# Mutating a nanobody against S-adenosylmethionine decarboxylase

The target is bacterial S-adenosylmethionine decarboxylase proenzyme.

Target sequence: MNTVGMHCILELKGCPAHLLDDEQHILSSMARASETAMSTLLNLSSHKFEPQGVTALALLAESHISIHTWPESGYAAVDIFTCGETARPRLACEYLIEQLQAQDHTLTVLPRGNGCGCHLPLTQPEEATLWQVQN

Starting nanobody, numbered sequentially along its chain: EVQLVESGGGLVQPGGSLTLSCAASGSSFIIGSMAWYRQAPGKKRELVAGILSNGNAYYMDSVKGRFTISRDNAKNSVYLQMNSLRAEDTAVYYCTALARNLVTGKYYDYWGQGTLVTVSS

Computed backbone of the complex, before any changes:
């Protein structure tokens, strides 16, 4: 029985606060993480909070990557959901662990859609997408 | 292994323009996203602009409207057109790329040696 996707719930702990508060580093890391997952990035958004903290979202053709940081606690909450047979969301997790210099992490992997087909009914052409980094 | 070589840095007056280039070379790799970072003396290295393999680009706010990133996938090259340069744009500019090693299937970040841009009257 095959699952249609893999949902990685990644807790990053002991990250340097300055990396977790660096919106530009988070965005670059998200963009590159999507490529390590062999995924197609469609849109990238972020928001920097006062006094600190970043939320970033990557929309993928294969679903998404999200991150929310608490620099004061050295903590980041990451979830990566991908569907399809070629996606490698664990590689995105490994990349983010390294880029945010986590001292420790917890990874929970949940199979999704057991017994259902989670391939997009029509493959959409990959179009060039311009996106903006929010400040 | 991938090597990145930047070029195009130099001395320019405020309000001037420069184009930076970076070419990736090596064997058994596919270049993914490419980006430019910069580091001014005494400051942390910061992202300037990035571009995905499909051409989608993103910029830090301070350079939006002044800088344009582009790429030529056939040459594995990335370019940064810098217009309306200001003294605060003075920095060493570094090219960086994510590349997939075709033998191992793994992704690695690569960095160039940097090219100096000086904006001074």
């Amino acid at each position: 029985m095959n699952t249609v996707g893999m949902h990685c719930i990644l807790e990053l702990k002991g990250c340097p606060a300055h990396l977790l508060d660096d919106e530009q580093h988070i965005l670059s890391s998200m963009a590159r993480a999507s490529e390590t997952a062999m995924s197609t990035l469609l849109n990238l958004s972020s928001h920097k909070f006062e006094p600190q903290g970043v939320t970033a979202l990557a929309l993928l053709a294969e679903s998404h990557i999200s991150i929310h940081t608490w620099p004061e606690s050295g903590y980041a909450a990451v979830d990566i959901f991908t569907c399809g047979e070629t996606a490698r969301p664990r590689l995105a997790c490994e990349y983010l662990i390294e880029q945010l210099q986590a001292q420790d992490h917890t990874l929970t992997v949940l199979p999704r859609g057991n017994g259902c087909g989670c391939h997009l009914p029509l493959t959409q052409p990959e179009e060039a997408t311009l996106w903006q980094v929010q400040n | 292994e991938v090597q990145l070589v930047e070029s195009g840095g130099g001395l320019v007056q405020p309000g001037g323009s420069l184009t930076l280039s970076c070419a990736a070379s090596g064997s058994s790799f596919i270049i993914g996203s490419m980006a430019w970072y910069r580091q001014a003396p005494g400051k942390k290295r910061e992202l300037v602009a990035g571009i995905l393999s499909n051409g989608n680009a993103y910029y830090m706010d301070s350079v939006k409207g002044r800088f344009t990133i582009s790429r030529d996938n056939a040459k594995n090259s990335v370019y940064l057109q810098m217009n309306s340069l200001r003294a605060e744009d003075t920095a060493v500019y570094y090219c960086t790329a994510l590349a997939r090693n075709l033998v191992t299937g793994k992704y690695y970040d690569y960095w160039g040696q940097g090219t100096l841009v000086t904006v001074s009257s």

All structures and changes in binding described here are computed predictions, not laboratory measurements.

## 1. Ser33Leu

Upon Ser33Leu, the complex is predicted to form more readily. In the binder's CDR1 loop, Ser33 hydrogen-bonds to target Arg32 and Glu35. Leucine keeps only the backbone bond to Glu35 and packs against target Ala31, Arg32 and Glu35. Binder Ser53 gains a backbone bond to Glu35, while binder Thr96 loses its bonds to Arg32. Covering the carbon-rich stems of these charged residues seems to outweigh the lost bonds. This mutant becomes the running best.

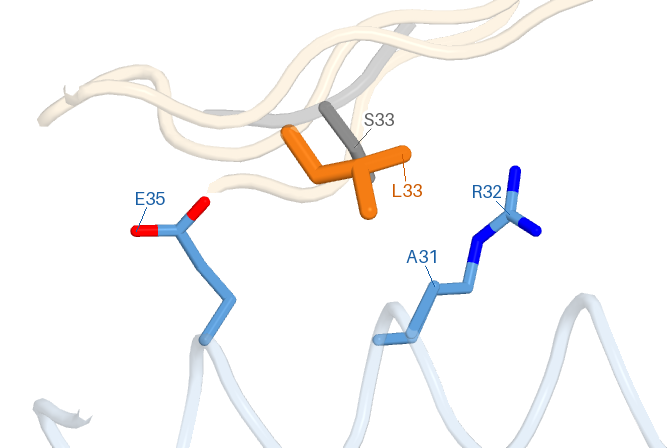
Ser33Leu, with the old side chain gray, the new one orange, and target Ala31, Arg32 and Glu35 blue. Dashes in these pictures mark polar contacts in a single prediction; only those that persist from model to model count as bonds in the text.

## 2. Leu98Phe

With Leu98Phe, predicted binding holds about steady. Binder Leu98, in CDR3, rests against target Arg32, Glu35 and Tyr95, and the larger ring also reaches target Thr36. Elsewhere, bonds to the target backbone appear and other contacts disappear, including binder Tyr37's bond to target Ser28. Gains and losses may cancel, and leucine stays.

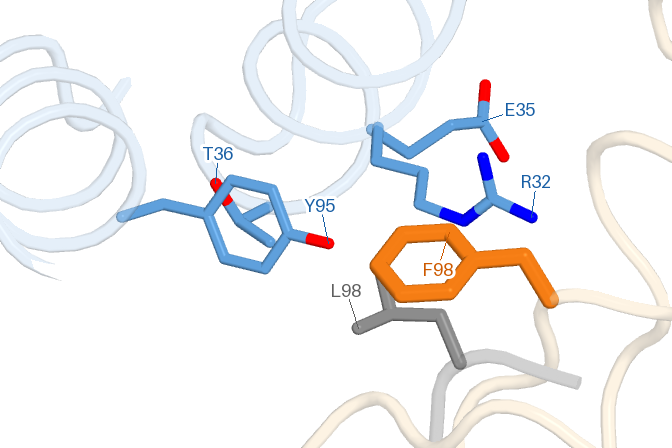
Leu98Phe beside target Arg32, Glu35, Thr36 and Tyr95.

## 3. Gly32Lys

Next to the running best, the Gly32Lys mutant is predicted to bind far worse. Binder Gly32, in CDR1, only grazes target Glu35, and the mutant cannot be placed reliably on the target. The contacts do not explain the loss, though the loop may need glycine's small size or flexibility.

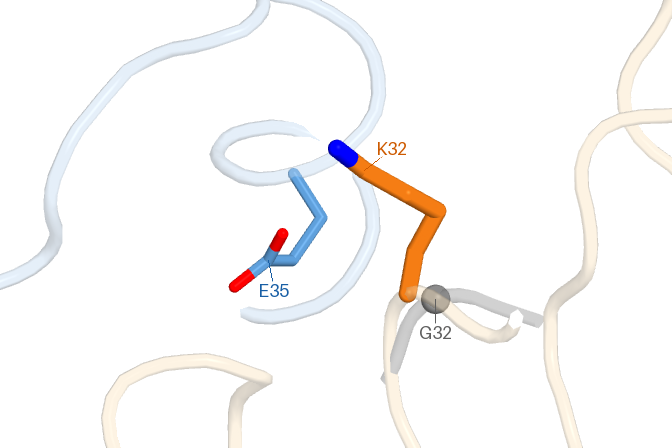
Gly32Lys near target Glu35.

## 4. Tyr58Val

According to the structural model, Tyr58Val greatly decreases binding. Binder Tyr58, in CDR2, lies against the nonpolar target residues Ala31 and Leu44. With valine, no dependable arrangement of the complex emerges. Valine is hydrophobic but probably too short to span this patch, and tyrosine stays.

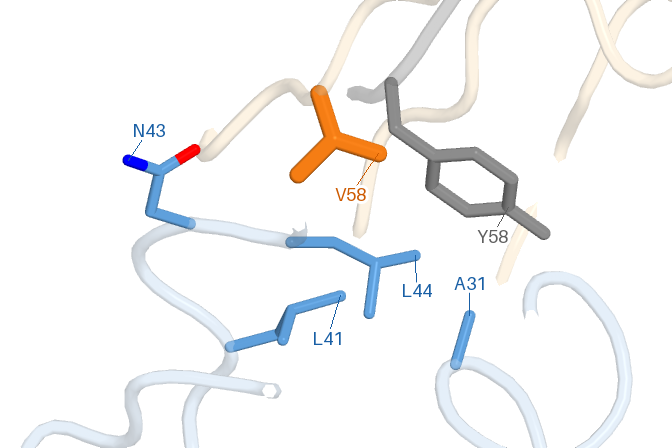
Tyr58Val with target Ala31, Leu41, Asn43 and Leu44.

## 5. Tyr58Lys

Upon Tyr58Lys, the complex is expected to form far less readily. The ring that covers target Ala31 and Leu44 is gone, and the binder's placement is again uncertain. Lysine has more reach than valine, but a flexible, charged chain seems a poor substitute on a nonpolar surface.

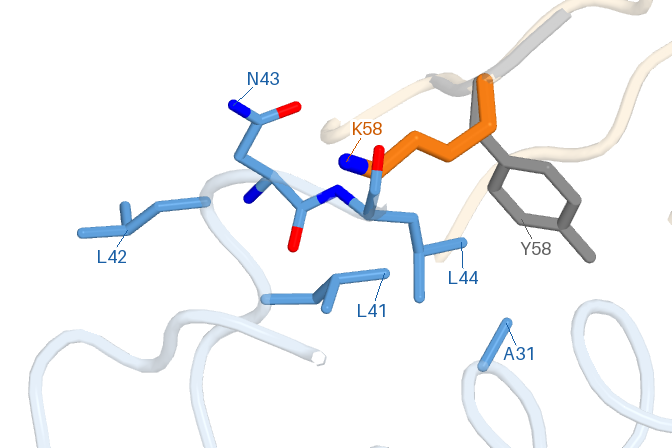
Tyr58Lys laid onto the earlier design's pose, with target Ala31, Leu41, Leu42, Asn43 and Leu44.

## 6. Tyr58Ile

With Tyr58Ile, modelled binding weakens sharply. Isoleucine still touches target Leu44 but loses target Ala31, and a regained bond from binder Thr96 to target Arg32 does not compensate. Together, the substitutions here suggest that hydrophobicity alone is insufficient and that tyrosine's broad ring matters because it bridges both residues.

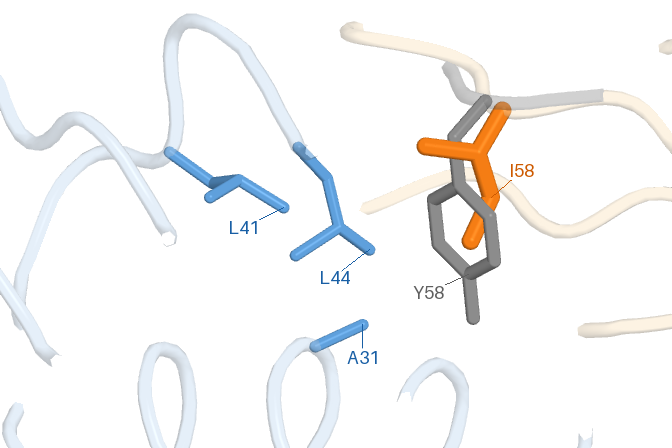
Tyr58Ile beside target Ala31, Leu41 and Leu44.

## 7. Tyr107Asp

Compared with the running best, the Tyr107Asp mutant is predicted to bind much worse. Binder Tyr107, in CDR3, leans on target Thr36, whereas the mutant yields no trustworthy complex. Aspartate removes the ring's packing surface and may also be repelled by nearby target Glu35. Tyrosine is kept.

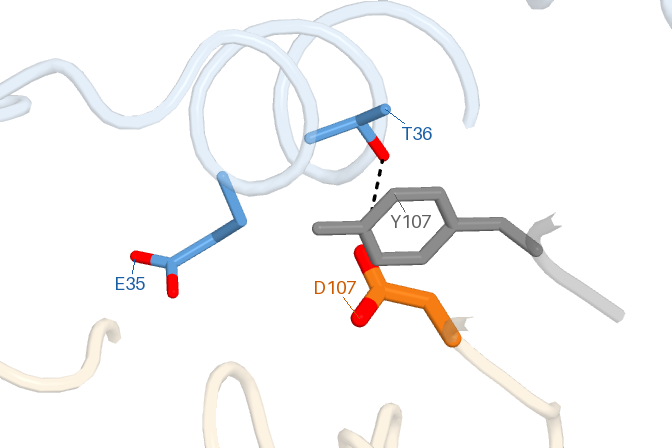
Tyr107Asp with target Glu35 and Thr36.

## 8. Leu52Arg

In the model, Leu52Arg strongly decreases binding. Binder Leu52, in CDR2, sits against target Glu35 and Leu41, while the arginine mutant has no reliable placement. A neighbouring glutamate might seem to invite a positive charge, but there may be too little room for so long a side chain.

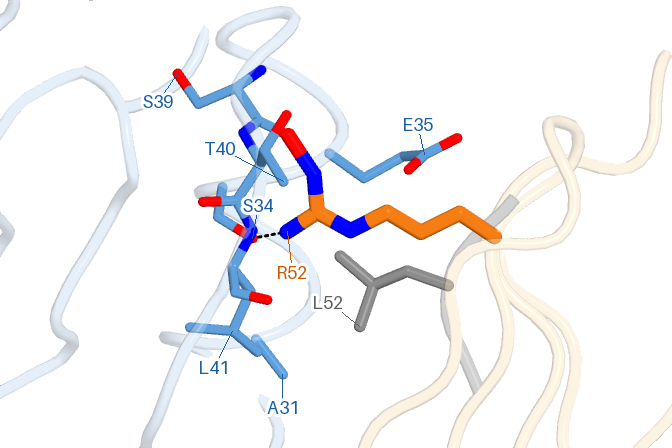
Leu52Arg among target Ala31, Ser34, Glu35, Ser39, Thr40 and Leu41.

## 9. Leu52Ala

Upon Leu52Ala, the complex is predicted to form more readily. Alanine gives up leucine's packing against target Glu35 and Leu41, only brushing Glu35, while binder Asn54 gains a hydrogen bond to the backbone of target Leu41. A smaller residue may let CDR2 settle against the target, which would also fit the arginine result. Leu52Ala joins Ser33Leu in the running best.

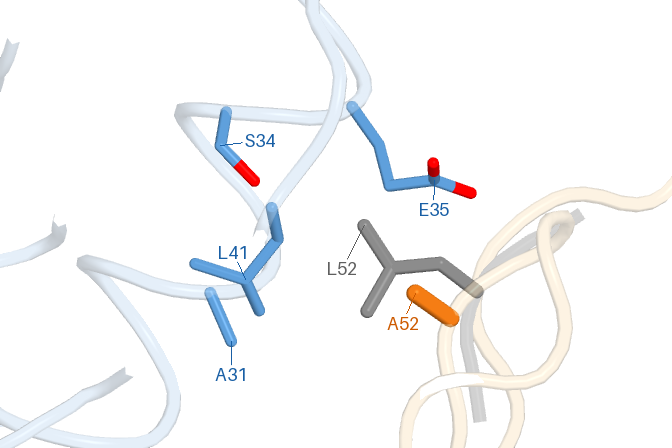
Leu52Ala with target Ala31, Ser34, Glu35 and Leu41.

## 10. Asn56Phe

With Asn56Phe, computed binding improves. Binder Asn56, in CDR2, hydrogen-bonds to the backbone of target Leu41. Phenylalanine instead lies along target Leu41, Leu42, Asn43 and Leu44, where a loop runs into a strand. Covering this leucine-rich stretch apparently outweighs losing both that bond and binder Leu47's packing against target Gln24. The mutation is carried forward.

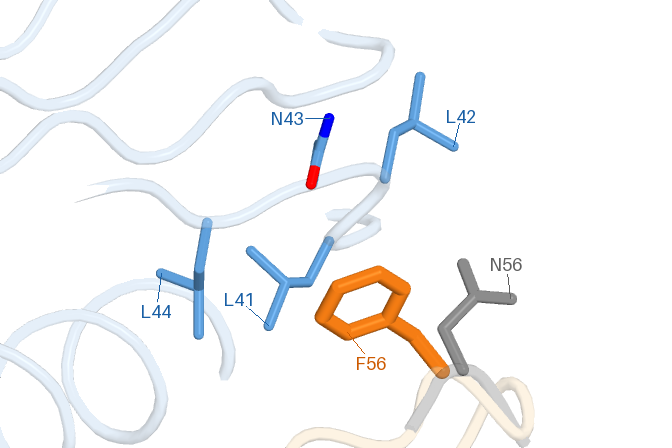
Asn56Phe alongside target Leu41, Leu42, Asn43 and Leu44.

## 11. Tyr107Arg

Next to the running best, the Tyr107Arg mutant is expected to bind far worse. Binder Tyr107 now packs against target Glu35 and Thr36 and hydrogen-bonds to the Glu35 backbone. Arginine retains only the Thr36 contact, and binder Leu98 also loses touch with Glu35. A complementary charge seems unable to replace the ring's fit.

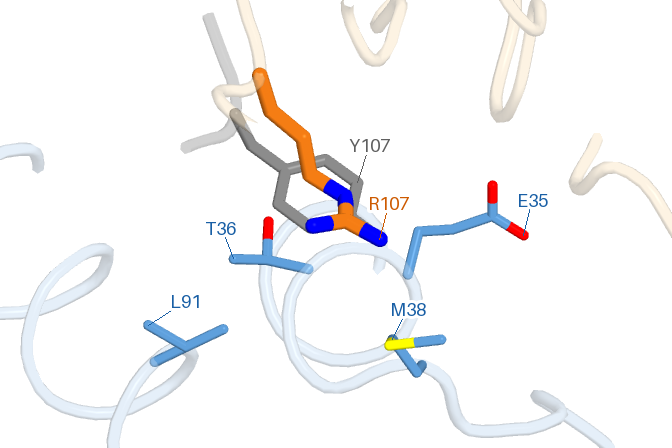
Tyr107Arg with target Glu35, Thr36, Met38 and Leu91.

## 12. Leu98Phe

According to the model, Leu98Phe leaves binding of the updated running best essentially unaffected. Either side chain contacts target Arg32, Glu35, Thr36 and Tyr95. Binder Ser53 gains a backbone bond to Glu35, but binder Leu33 and Tyr37 lose contacts. The extra bulk again appears to bring no net benefit, so leucine remains.

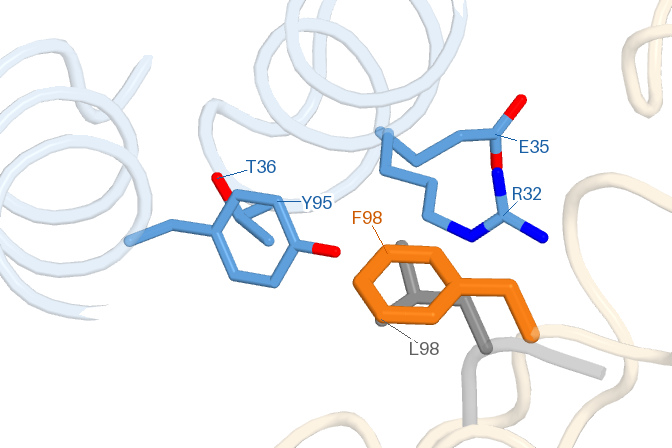
Leu98Phe among target Arg32, Glu35, Thr36 and Tyr95.

## 13. Asp109Met

Upon Asp109Met, the modelled complex forms far less readily. Binder Asp109, in CDR3, makes a salt bridge with target Arg32, and both touches and hydrogen-bonds to target Tyr95. Methionine merely rests against Arg32, and the binder shifts position. The carboxylate probably anchors the binder in a way that nonpolar contact cannot, and it stays.

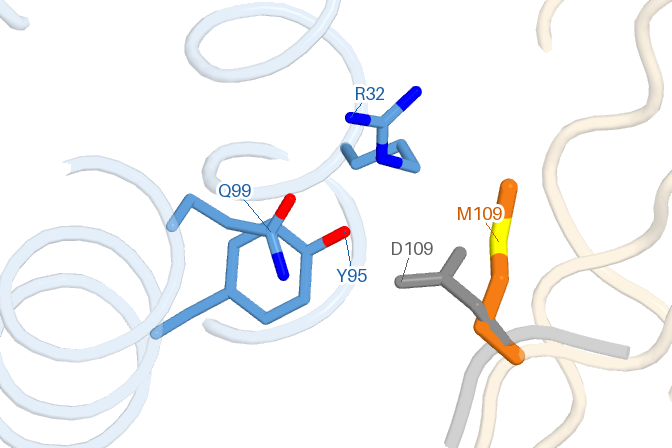
Asp109Met near target Arg32, Tyr95 and Gln99.

## 14. Leu33Lys

With Leu33Lys, predicted binding weakens greatly. Binder Leu33 fits against target Ala31, Arg32 and Glu35, but the lysine mutant cannot be positioned with confidence. Lysine could in principle pair with Glu35, yet burying a positive charge beside Arg32 probably costs more.

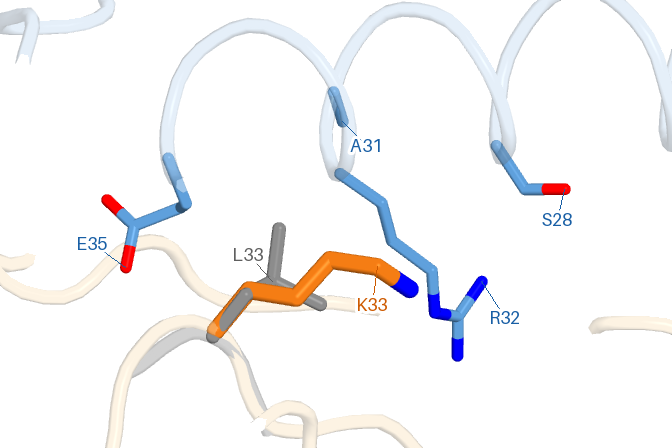
Leu33Lys laid onto the earlier design's pose, with target Ser28, Ala31, Arg32 and Glu35.

## 15. Tyr107Leu

Against the running best, the Tyr107Leu mutant is predicted to bind much worse. Leucine keeps contact with target Thr36 but loses tyrosine's packing and hydrogen bond at target Glu35. Bonds from binder Tyr37 to target Arg32 and binder Asp109 to target Tyr95 also vanish. Acidic, basic and aliphatic replacements all fall short, suggesting a need for tyrosine's ring, its hydroxyl or both.

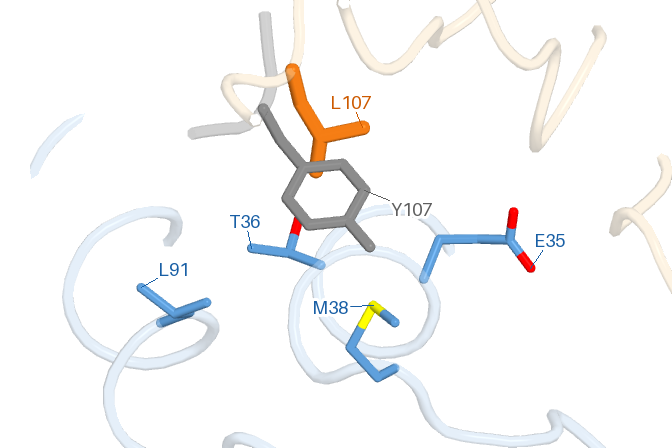
Tyr107Leu beside target Glu35, Thr36, Met38 and Leu91.

## 16. Leu33Arg

According to the structural model, Leu33Arg sharply decreases binding. Leucine's fit against target Ala31, Arg32 and Glu35 gives way to a complex too uncertain to interpret. As with lysine, a long, positive side chain seems unwelcome next to target Arg32, and leucine is retained.

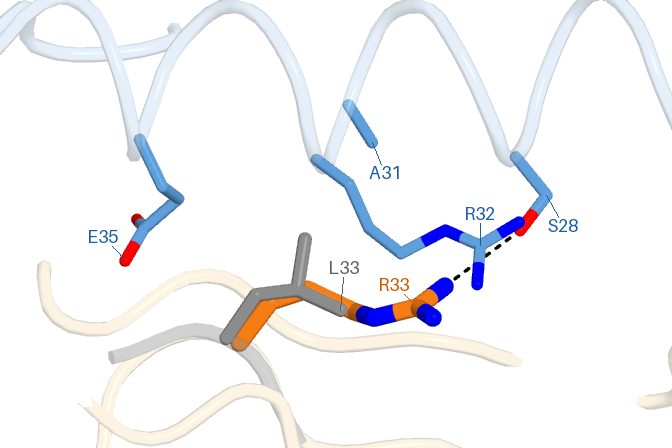
Leu33Arg with target Ser28, Ala31, Arg32 and Glu35.

## 17. Gly105Glu

Upon Gly105Glu, the complex is expected to form about as readily. Neither residue at this binder CDR3 position makes lasting contact with the target, so the added charge probably faces solvent. The running best is unchanged.

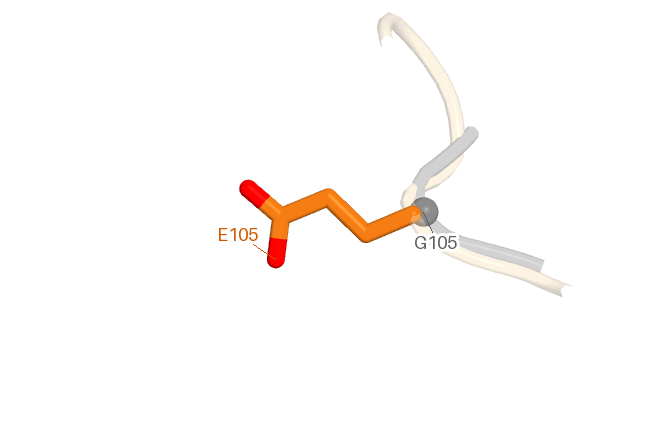
Gly105Glu, with no target residue close enough to be drawn.

## 18. Ser53Thr

With Ser53Thr, computed binding holds roughly steady. Binder Ser53, in CDR2, hydrogen-bonds to target Glu35. Threonine preserves that bond and adds packing and a backbone bond to the same residue, while binder Leu98 loses its contact there. The exchange appears even, and serine stays.

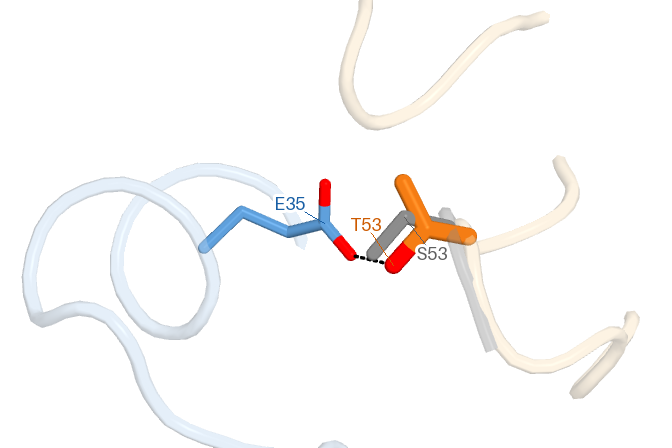
Ser53Thr beside target Glu35.

## The final design

The best design carries Ser33Leu, Leu52Ala and Asn56Phe. It is predicted to bind far better than the starting nanobody, and its interface is modelled with confidence.

Final sequence: EVQLVESGGGLVQPGGSLTLSCAASGSSFIIGLMAWYRQAPGKKRELVAGIASNGFAYYMDSVKGRFTISRDNAKNSVYLQMNSLRAEDTAVYYCTALARNLVTGKYYDYWGQGTLVTVSS

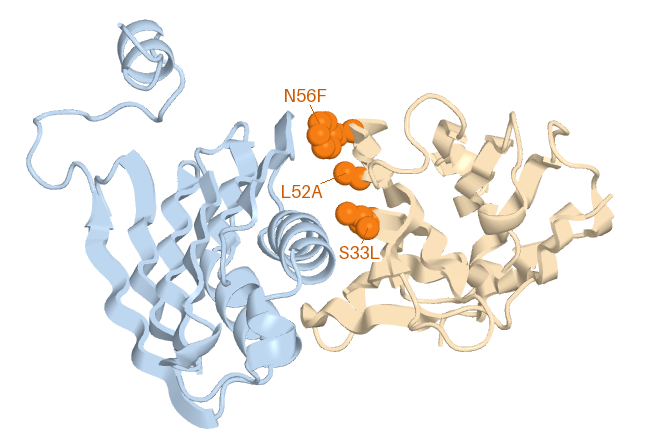
The whole final complex, with the target pale blue, the binder pale orange and the side chains that differ from the start as orange spheres.

## What this target wants from a binder

Along the target helix bearing Ala31, Arg32, Glu35 and Thr36, the predictions favor close packing supported by specific polar contacts. On the binder, that means leucine at 33, tyrosine at 107, and aspartate at 109 to pair with target Arg32 and Tyr95. Leucine and phenylalanine serve about equally at 98, as do serine and threonine at 53, and position 105 tolerates glutamate.

Over target Leu41 to Leu44, the predictions favor aromatic cover from binder Phe56 and Tyr58, with a small alanine at 52, which touches target Leu41 in the final complex.

They disfavor the long, positive side chains tried at binder positions 32, 33, 52, 58 and 107, even where target Glu35 is close by. They also argue against trading Tyr58 or Tyr107 for an aliphatic residue, or giving up the binder's Asp109 salt bridge for nonpolar contact.